The target is an ASCH domain-containing protein from Archaea, possibly just one domain of it, and the binder was a nanobody. Structures and outcomes alike come from computation, with no affinity measured.

Target sequence: MRFDVECVKQCLIEKGKVFTVRSYCLANANVYVDGVGICRRIRGFEVKQKSDLKKFVKLSGFGSVEEWWDKVSEFYGNKRKWLYLVKRL

Starting nanobody: QVQLQESGGGLVQAGGSLRLSCKASGITVSTYEMTWYRQAPGKERELVALIDSDGDTSTVDSVKGRFTISRDNVQNTVYLEMNNLKPEDTAVYYCNAGNVSTGEDYWGQGTQVTVSS

In silico complex, binder last:
Amino acid sequence: MRFDVECVKQCLIEKGKVFTVRSYCLANANVYVDGVGICRRIRGFEVKQKSDLKKFVKLSGFGSVEEWWDKVSEFYGNKRKWLYLVKRL
Amino acid sequence: QVQLQESGGGLVQAGGSLRLSCKASGITVSTYEMTWYRQAPGKERELVALIDSDGDTSTVDSVKGRFTISRDNVQNTVYLEMNNLKPEDTAVYYCNAGNVSTGEDYWGQGTQVTVSS
């Protein structure tokens, strides 16, 4: 599992877990994260709008939901997307 | 409202066994990601084992083959079976209940495990 946004990867390293958004609906799995090691990826819900992310910001690596949504929109645009929790094992 | 109560800790000789329990109230454990963490003095808290809502389990390499997480949905309780205990397993063990869909994150108070040589 790839983390291209450094603040998200740092959150996983420092806090041991992070909420992140991906454009594929993926089952729960153990995944390797480069520079971190083996993690558990847990699927949440389909993200349809910025306000869906508001309560998860504190463990996202972003300073605000606006900053997080701007990055999500940059990567995925109008594609369907899902919230995941990633926990370092 | 939501409470997680750990029990089963104590003092044990190296090579011994313990079973930790996490009894939940206010939530149904089978719908949560249930995780055991531990924290030794002067160290950061670390994940030990988890069981997700599908019943799939994961353990960290340092305890693989020695620790087993399990769930009893009738008793609404999660267990950590610890075998072949070592002094480096000495820590406070915490139960955590998370739900990725709601953002819920609940913690127990912890139970002390001390492994003597």

Residues are numbered sequentially along each chain, not by an antibody scheme. The site lay mostly on the target's strands, which presented basic K17, R40 and K87 alongside hydrophobic F19, I42 and L85, with N28 and L89 in loops. Each step made one swap in the parent, meaning the best design so far.

## Step 1: L50G

In the nanobody's CDR2, L50 rested against target R40. Swapping it for glycine was predicted to destabilize the complex severely. No reliable binding pose emerged, perhaps because removing the side chain left a gap beside the arginine.

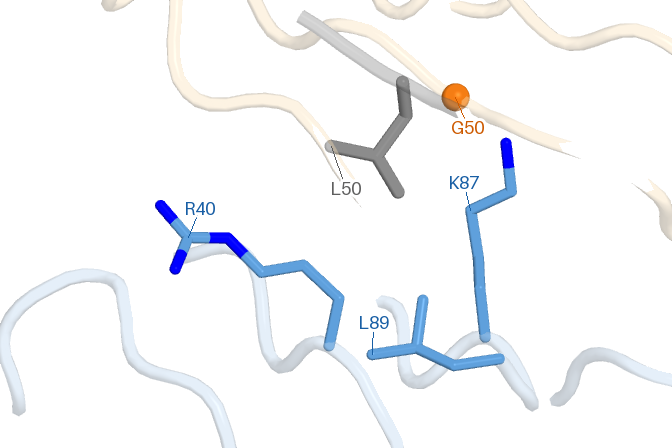
L50G with target R40, K87 and L89; in all close-ups the old side chain is gray, the new one orange and target residues blue. Only one of the repeated predictions is pictured each time, with dashes for its possible hydrogen bonds; the description keeps to bonds found in a majority of the models.

## Step 2: D52N

Also in CDR2, D52 made a hydrogen bond to target N28 and a salt bridge with R40. Computed binding went down sharply with asparagine, and the pose became uncertain. Asparagine has nearly the same shape but no charge, suggesting that the salt bridge mattered.

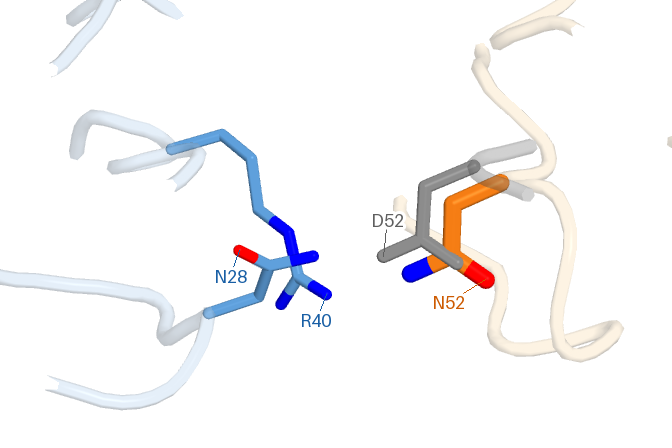
D52N with target N28 and R40.

## Step 3: V100Y

V100 in CDR3 nestled among target F19, I42, G44 and L85. Tyrosine here gave a large predicted loss. The variant could not be placed with confidence, and its ring may have been too bulky for this patch.

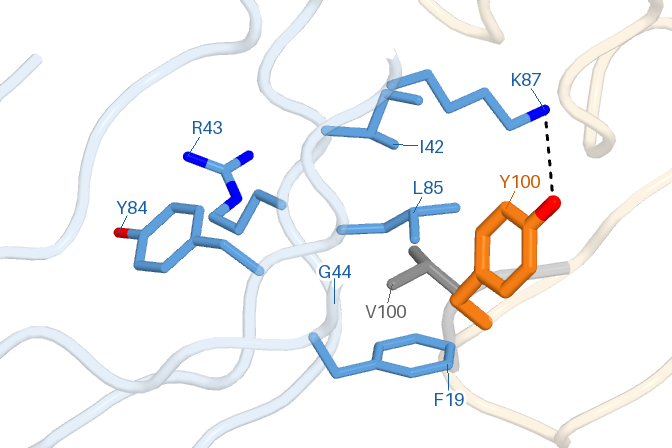
V100Y with target F19, I42, G44, L85 and nearby residues.

## Step 4: N96Y

N96, at the base of CDR3, only grazed target K87. The tyrosine variant was a poorer predicted binder, with no dependable pose. A large neutral ring may have crowded the lysine without complementing its charge.

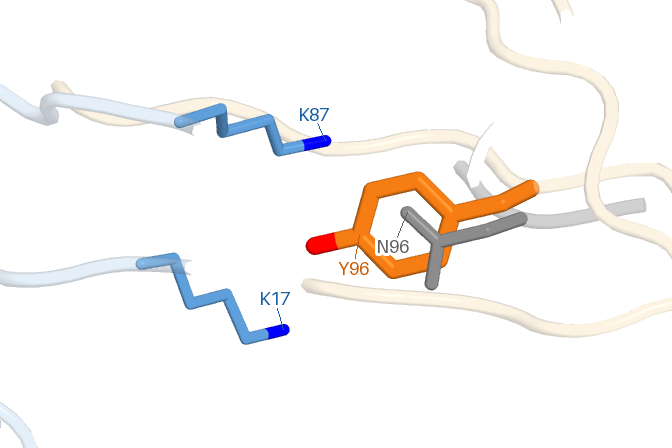
N96Y with target K17 and K87.

## Step 5: L50S

The parent's L50, lying against target R40, was swapped for serine. This was predicted to diminish binding greatly, and the pose was unresolved. Like glycine, a small polar residue probably could not replace leucine's nonpolar contact with the arginine's long side chain.

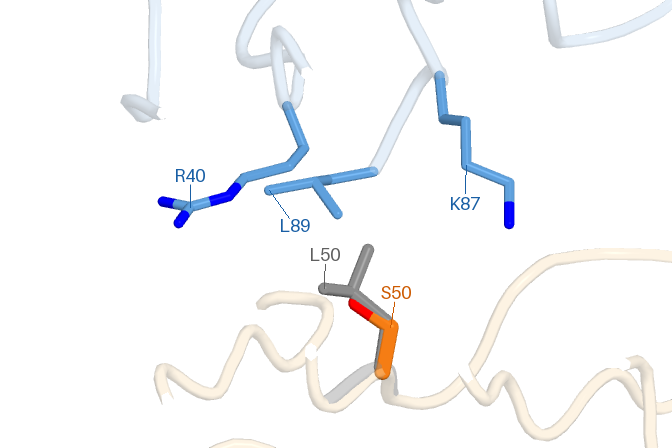
L50S, laid onto the parent's pose, with target R40, K87 and L89.

## Step 6: L50V

Valine put a shorter hydrophobic side chain where L50 met target R40. Computed binding went down, though less than with glycine or serine. The pose was again uncertain, but the pattern suggested that both nonpolar character and reach counted.

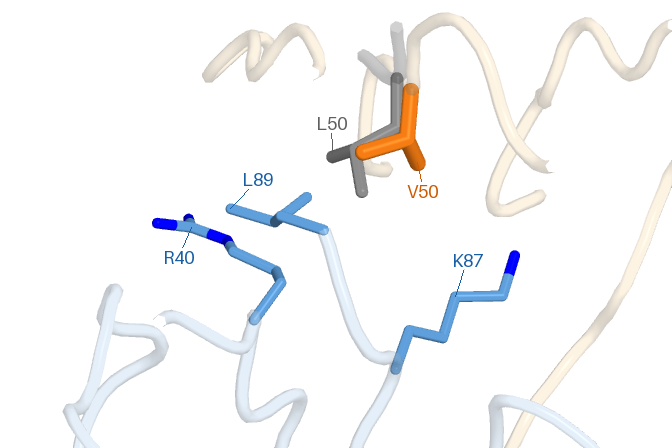
L50V with target R40, K87 and L89.

## Step 7: V100I

Isoleucine added one carbon to V100, which touched target F19, I42, G44 and L85. The swap was predicted to destabilize the complex strongly. No trustworthy pose remained to explain it, although the space may have been too tight for even this addition.

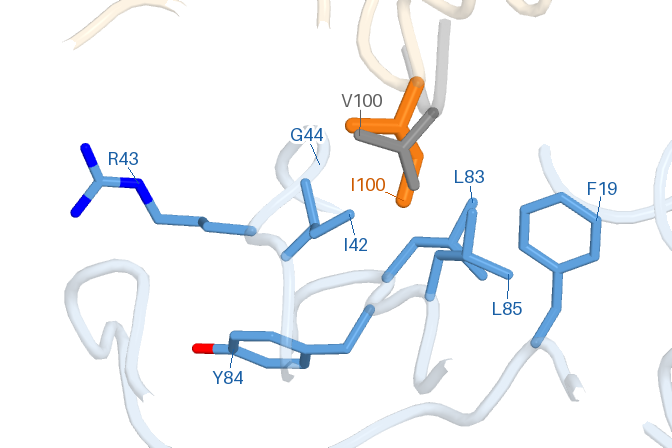
V100I with target F19, I42, G44, L85 and nearby residues.

## Step 8: V100T

Threonine kept the shape of V100 but brought a hydroxyl to the same largely nonpolar target patch. The result was a far poorer predicted binder with no settled pose. Together, the swaps here suggested a need for both valine's size and its hydrophobicity.

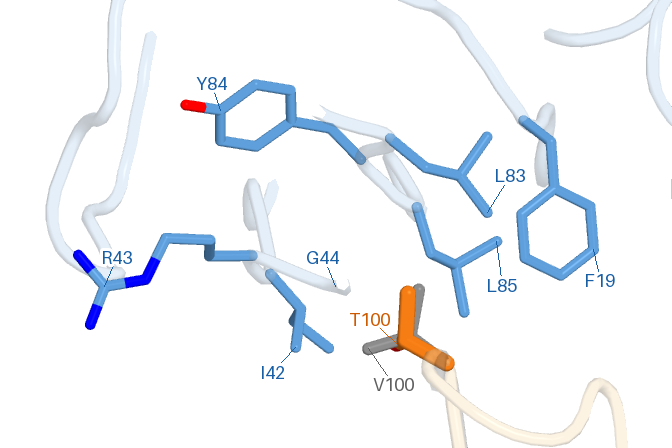
V100T, laid onto the parent's pose, with target F19, I42, G44, L85 and nearby residues.

## Step 9: S58W

S58 in CDR2 hydrogen-bonded to target N30 and touched L89. A large predicted loss followed the swap to tryptophan. Its placement was uncertain, but the bulky ring plausibly did not fit where serine had.

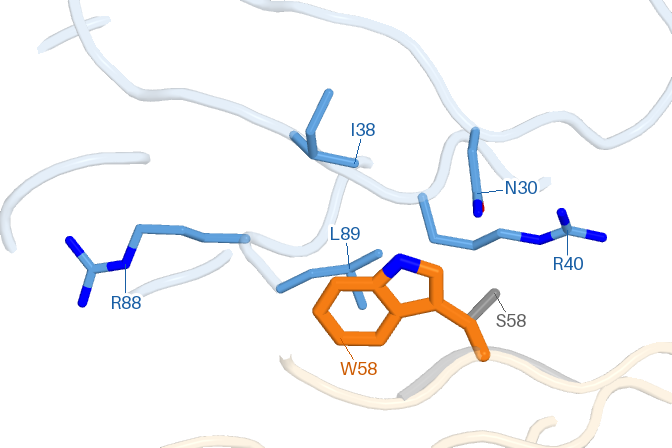
S58W, laid onto the parent's pose, with target N30, R40, L89 and nearby residues.

## Step 10: N96E

Glutamate replaced N96, which had made only marginal contact with target K87. This was predicted to boost binding, and the variant became the parent. E96 formed a salt bridge with K87, while the nanobody's V100 gained contact with target R43. Unlike tyrosine, glutamate offered the lysine an opposite charge, the likely source of the gain.

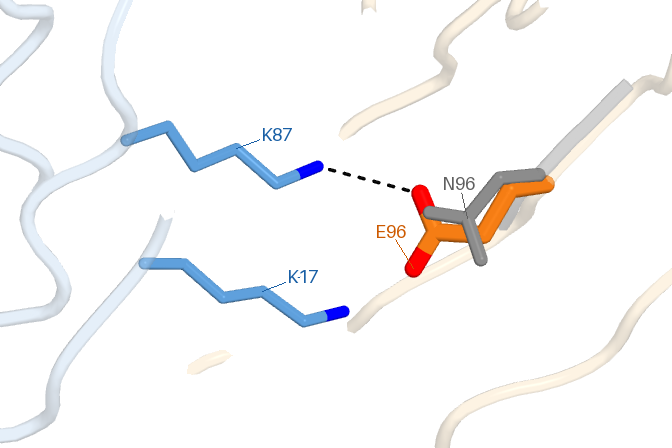
N96E with target K17 and K87.

## Step 11: T35E

T35 in CDR1 hydrogen-bonded to target K87. With glutamate there, computed binding fell steeply and no convincing pose was found. The longer side chain may have lacked room, or been repelled by the nanobody's own E96, already paired with that lysine.

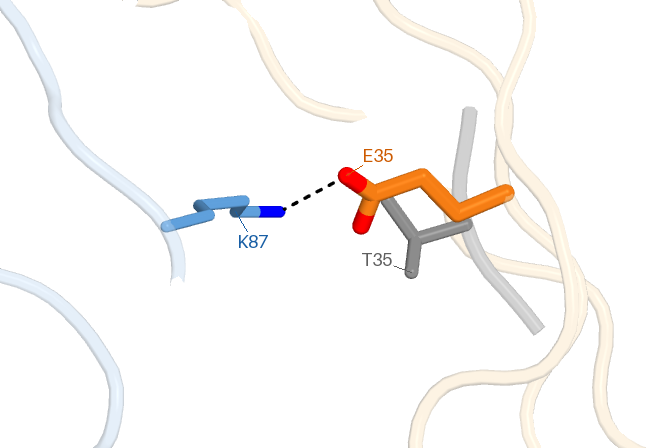
T35E with target K87.

## Step 12: S101R

S101 in CDR3 lightly brushed target G44, F45 and F56. Arginine left predicted binding essentially unchanged, so the parent was kept. R101 lay against G44 and hydrogen-bonded to its backbone, but the nanobody's V100 lost contact with target F19. These effects may have cancelled.

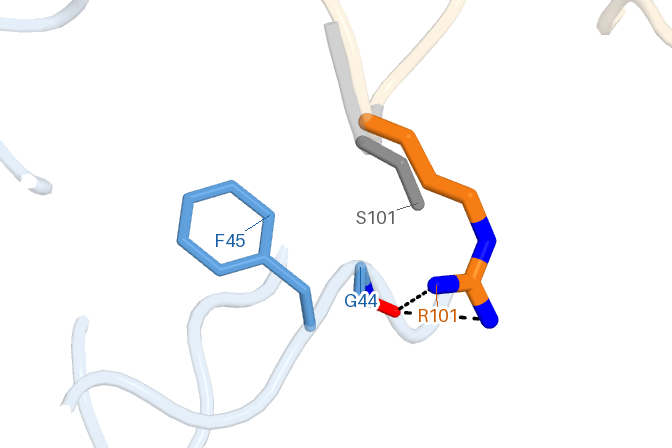
S101R with target G44 and F45.

## Step 13: G98D

G98 in CDR3 had no consistent contact with the target. Aspartate was predicted to stabilize the complex and was carried forward alongside E96. D98 formed salt bridges with target K17 and K87 and touched L85. Pairing with the lysines apparently outweighed the contacts that the nanobody's V100 lost with target F19, I42 and R43.

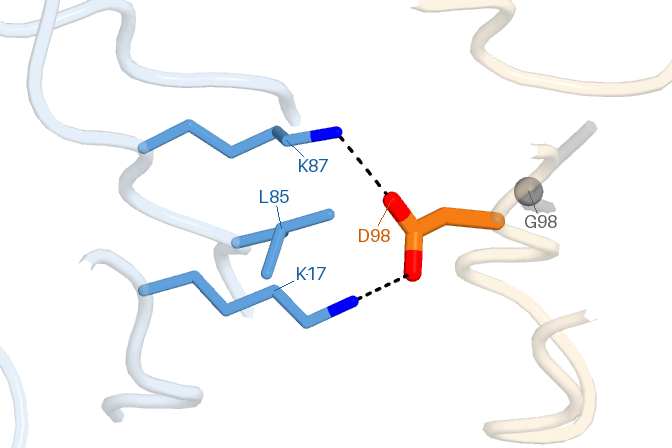
G98D with target K17, L85 and K87.

## Step 14: D52E

Glutamate lengthened D52, the partner of target N28 and R40, by one carbon. The variant was a better predicted binder and became the parent. E52 kept both the hydrogen bond and the salt bridge and also reached target I42, although the nanobody's S58 lost its contacts with N30 and L89. Extra reach with the charge preserved probably explained the gain.

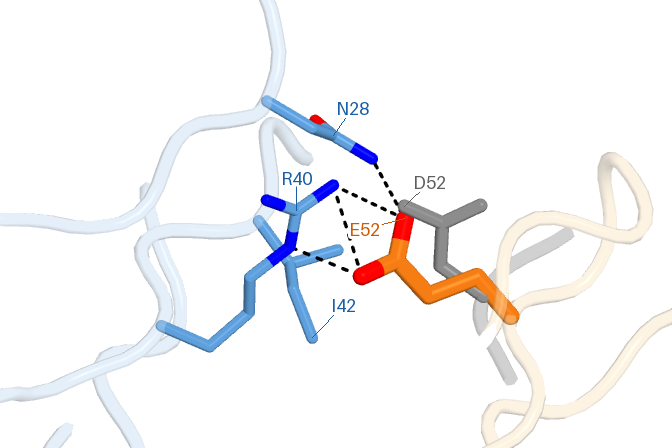
D52E with target N28, R40 and I42.

## Step 15: E33V

E33 in CDR1 leaned on target I42 without forming a salt bridge. Swapping it for valine gave a predicted gain, and V33 joined the parent. It touched the same I42, so the contacts alone did not explain the result. A nonpolar side chain likely suited isoleucine better than an unpaired charge did.

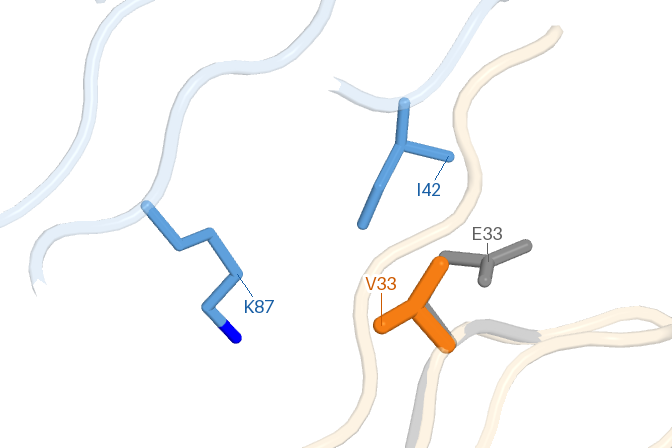
E33V with target I42 and K87.

## Step 16: E52T

Threonine replaced E52, which engaged target N28, R40 and I42. Computed binding went down, and the parent stayed. T52 kept only the I42 contact. Elsewhere in the nanobody, L50 gained contact with I42 and S58 hydrogen-bonded to R40, but these apparently could not compensate. As with asparagine, losing the negative charge was the likely cost.

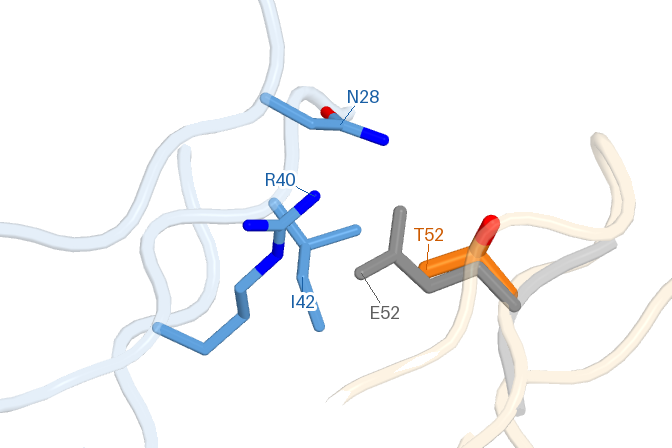
E52T with target N28, R40 and I42.

## Step 17: L50Y

Tyrosine put an aromatic ring in place of L50, still lying against target R40. The swap was predicted to diminish binding drastically, leaving no credible pose. Since smaller residues had also lost ground, this space seemed suited to leucine's size and shape.

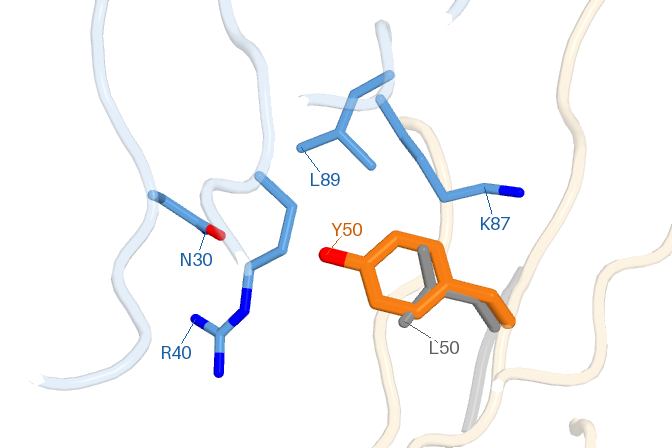
L50Y with target N30, R40, K87 and L89.

## What the target wants

The best design came from step 15 and carried E33V/D52E/N96E/G98D. It was a far better predicted binder than the start, with a confidently modelled interface.

Final nanobody: QVQLQESGGGLVQAGGSLRLSCKASGITVSTYVMTWYRQAPGKERELVALIESDGDTSTVDSVKGRFTISRDNVQNTVYLEMNNLKPEDTAVYYCEADNVSTGEDYWGQGTQVTVSS

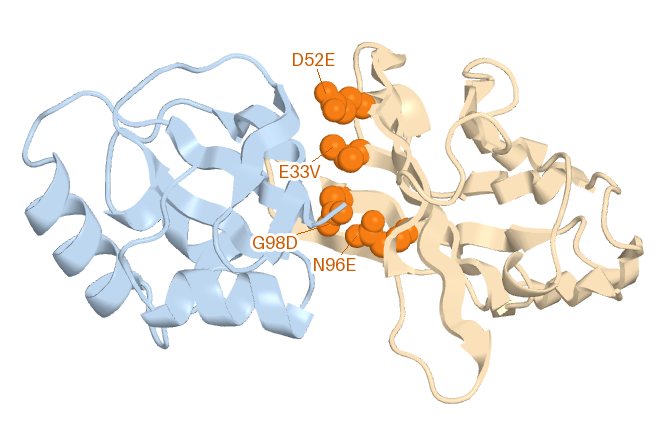
The final complex, with the target pale blue, the nanobody pale orange and side chains that differ from the start as orange spheres.

The predictions favored acidic side chains facing the target's basic residues. In the final model, nanobody E96 and D98 each paired with target K17 and K87, and D105 added a salt bridge to K17. Nanobody E52 and D56 paired with target R40, with glutamate preferred at 52, where it also reached N28 and I42.

Around those charges, the predictions favored closely fitted hydrophobic residues: nanobody V33 on target I42, L50 on R40, and V100 on G44 and L85. Framework L47 and V60 covered target L89, though neither was varied.

The predictions argued against neutral residues at nanobody position 52, aromatic rings at 50, 58, 96 or 100, smaller residues at 50, and even conservative changes to V100. Added charge needed the right position too: beside target K87, with E96 already present, nanobody T35 was strongly preferred to another glutamate.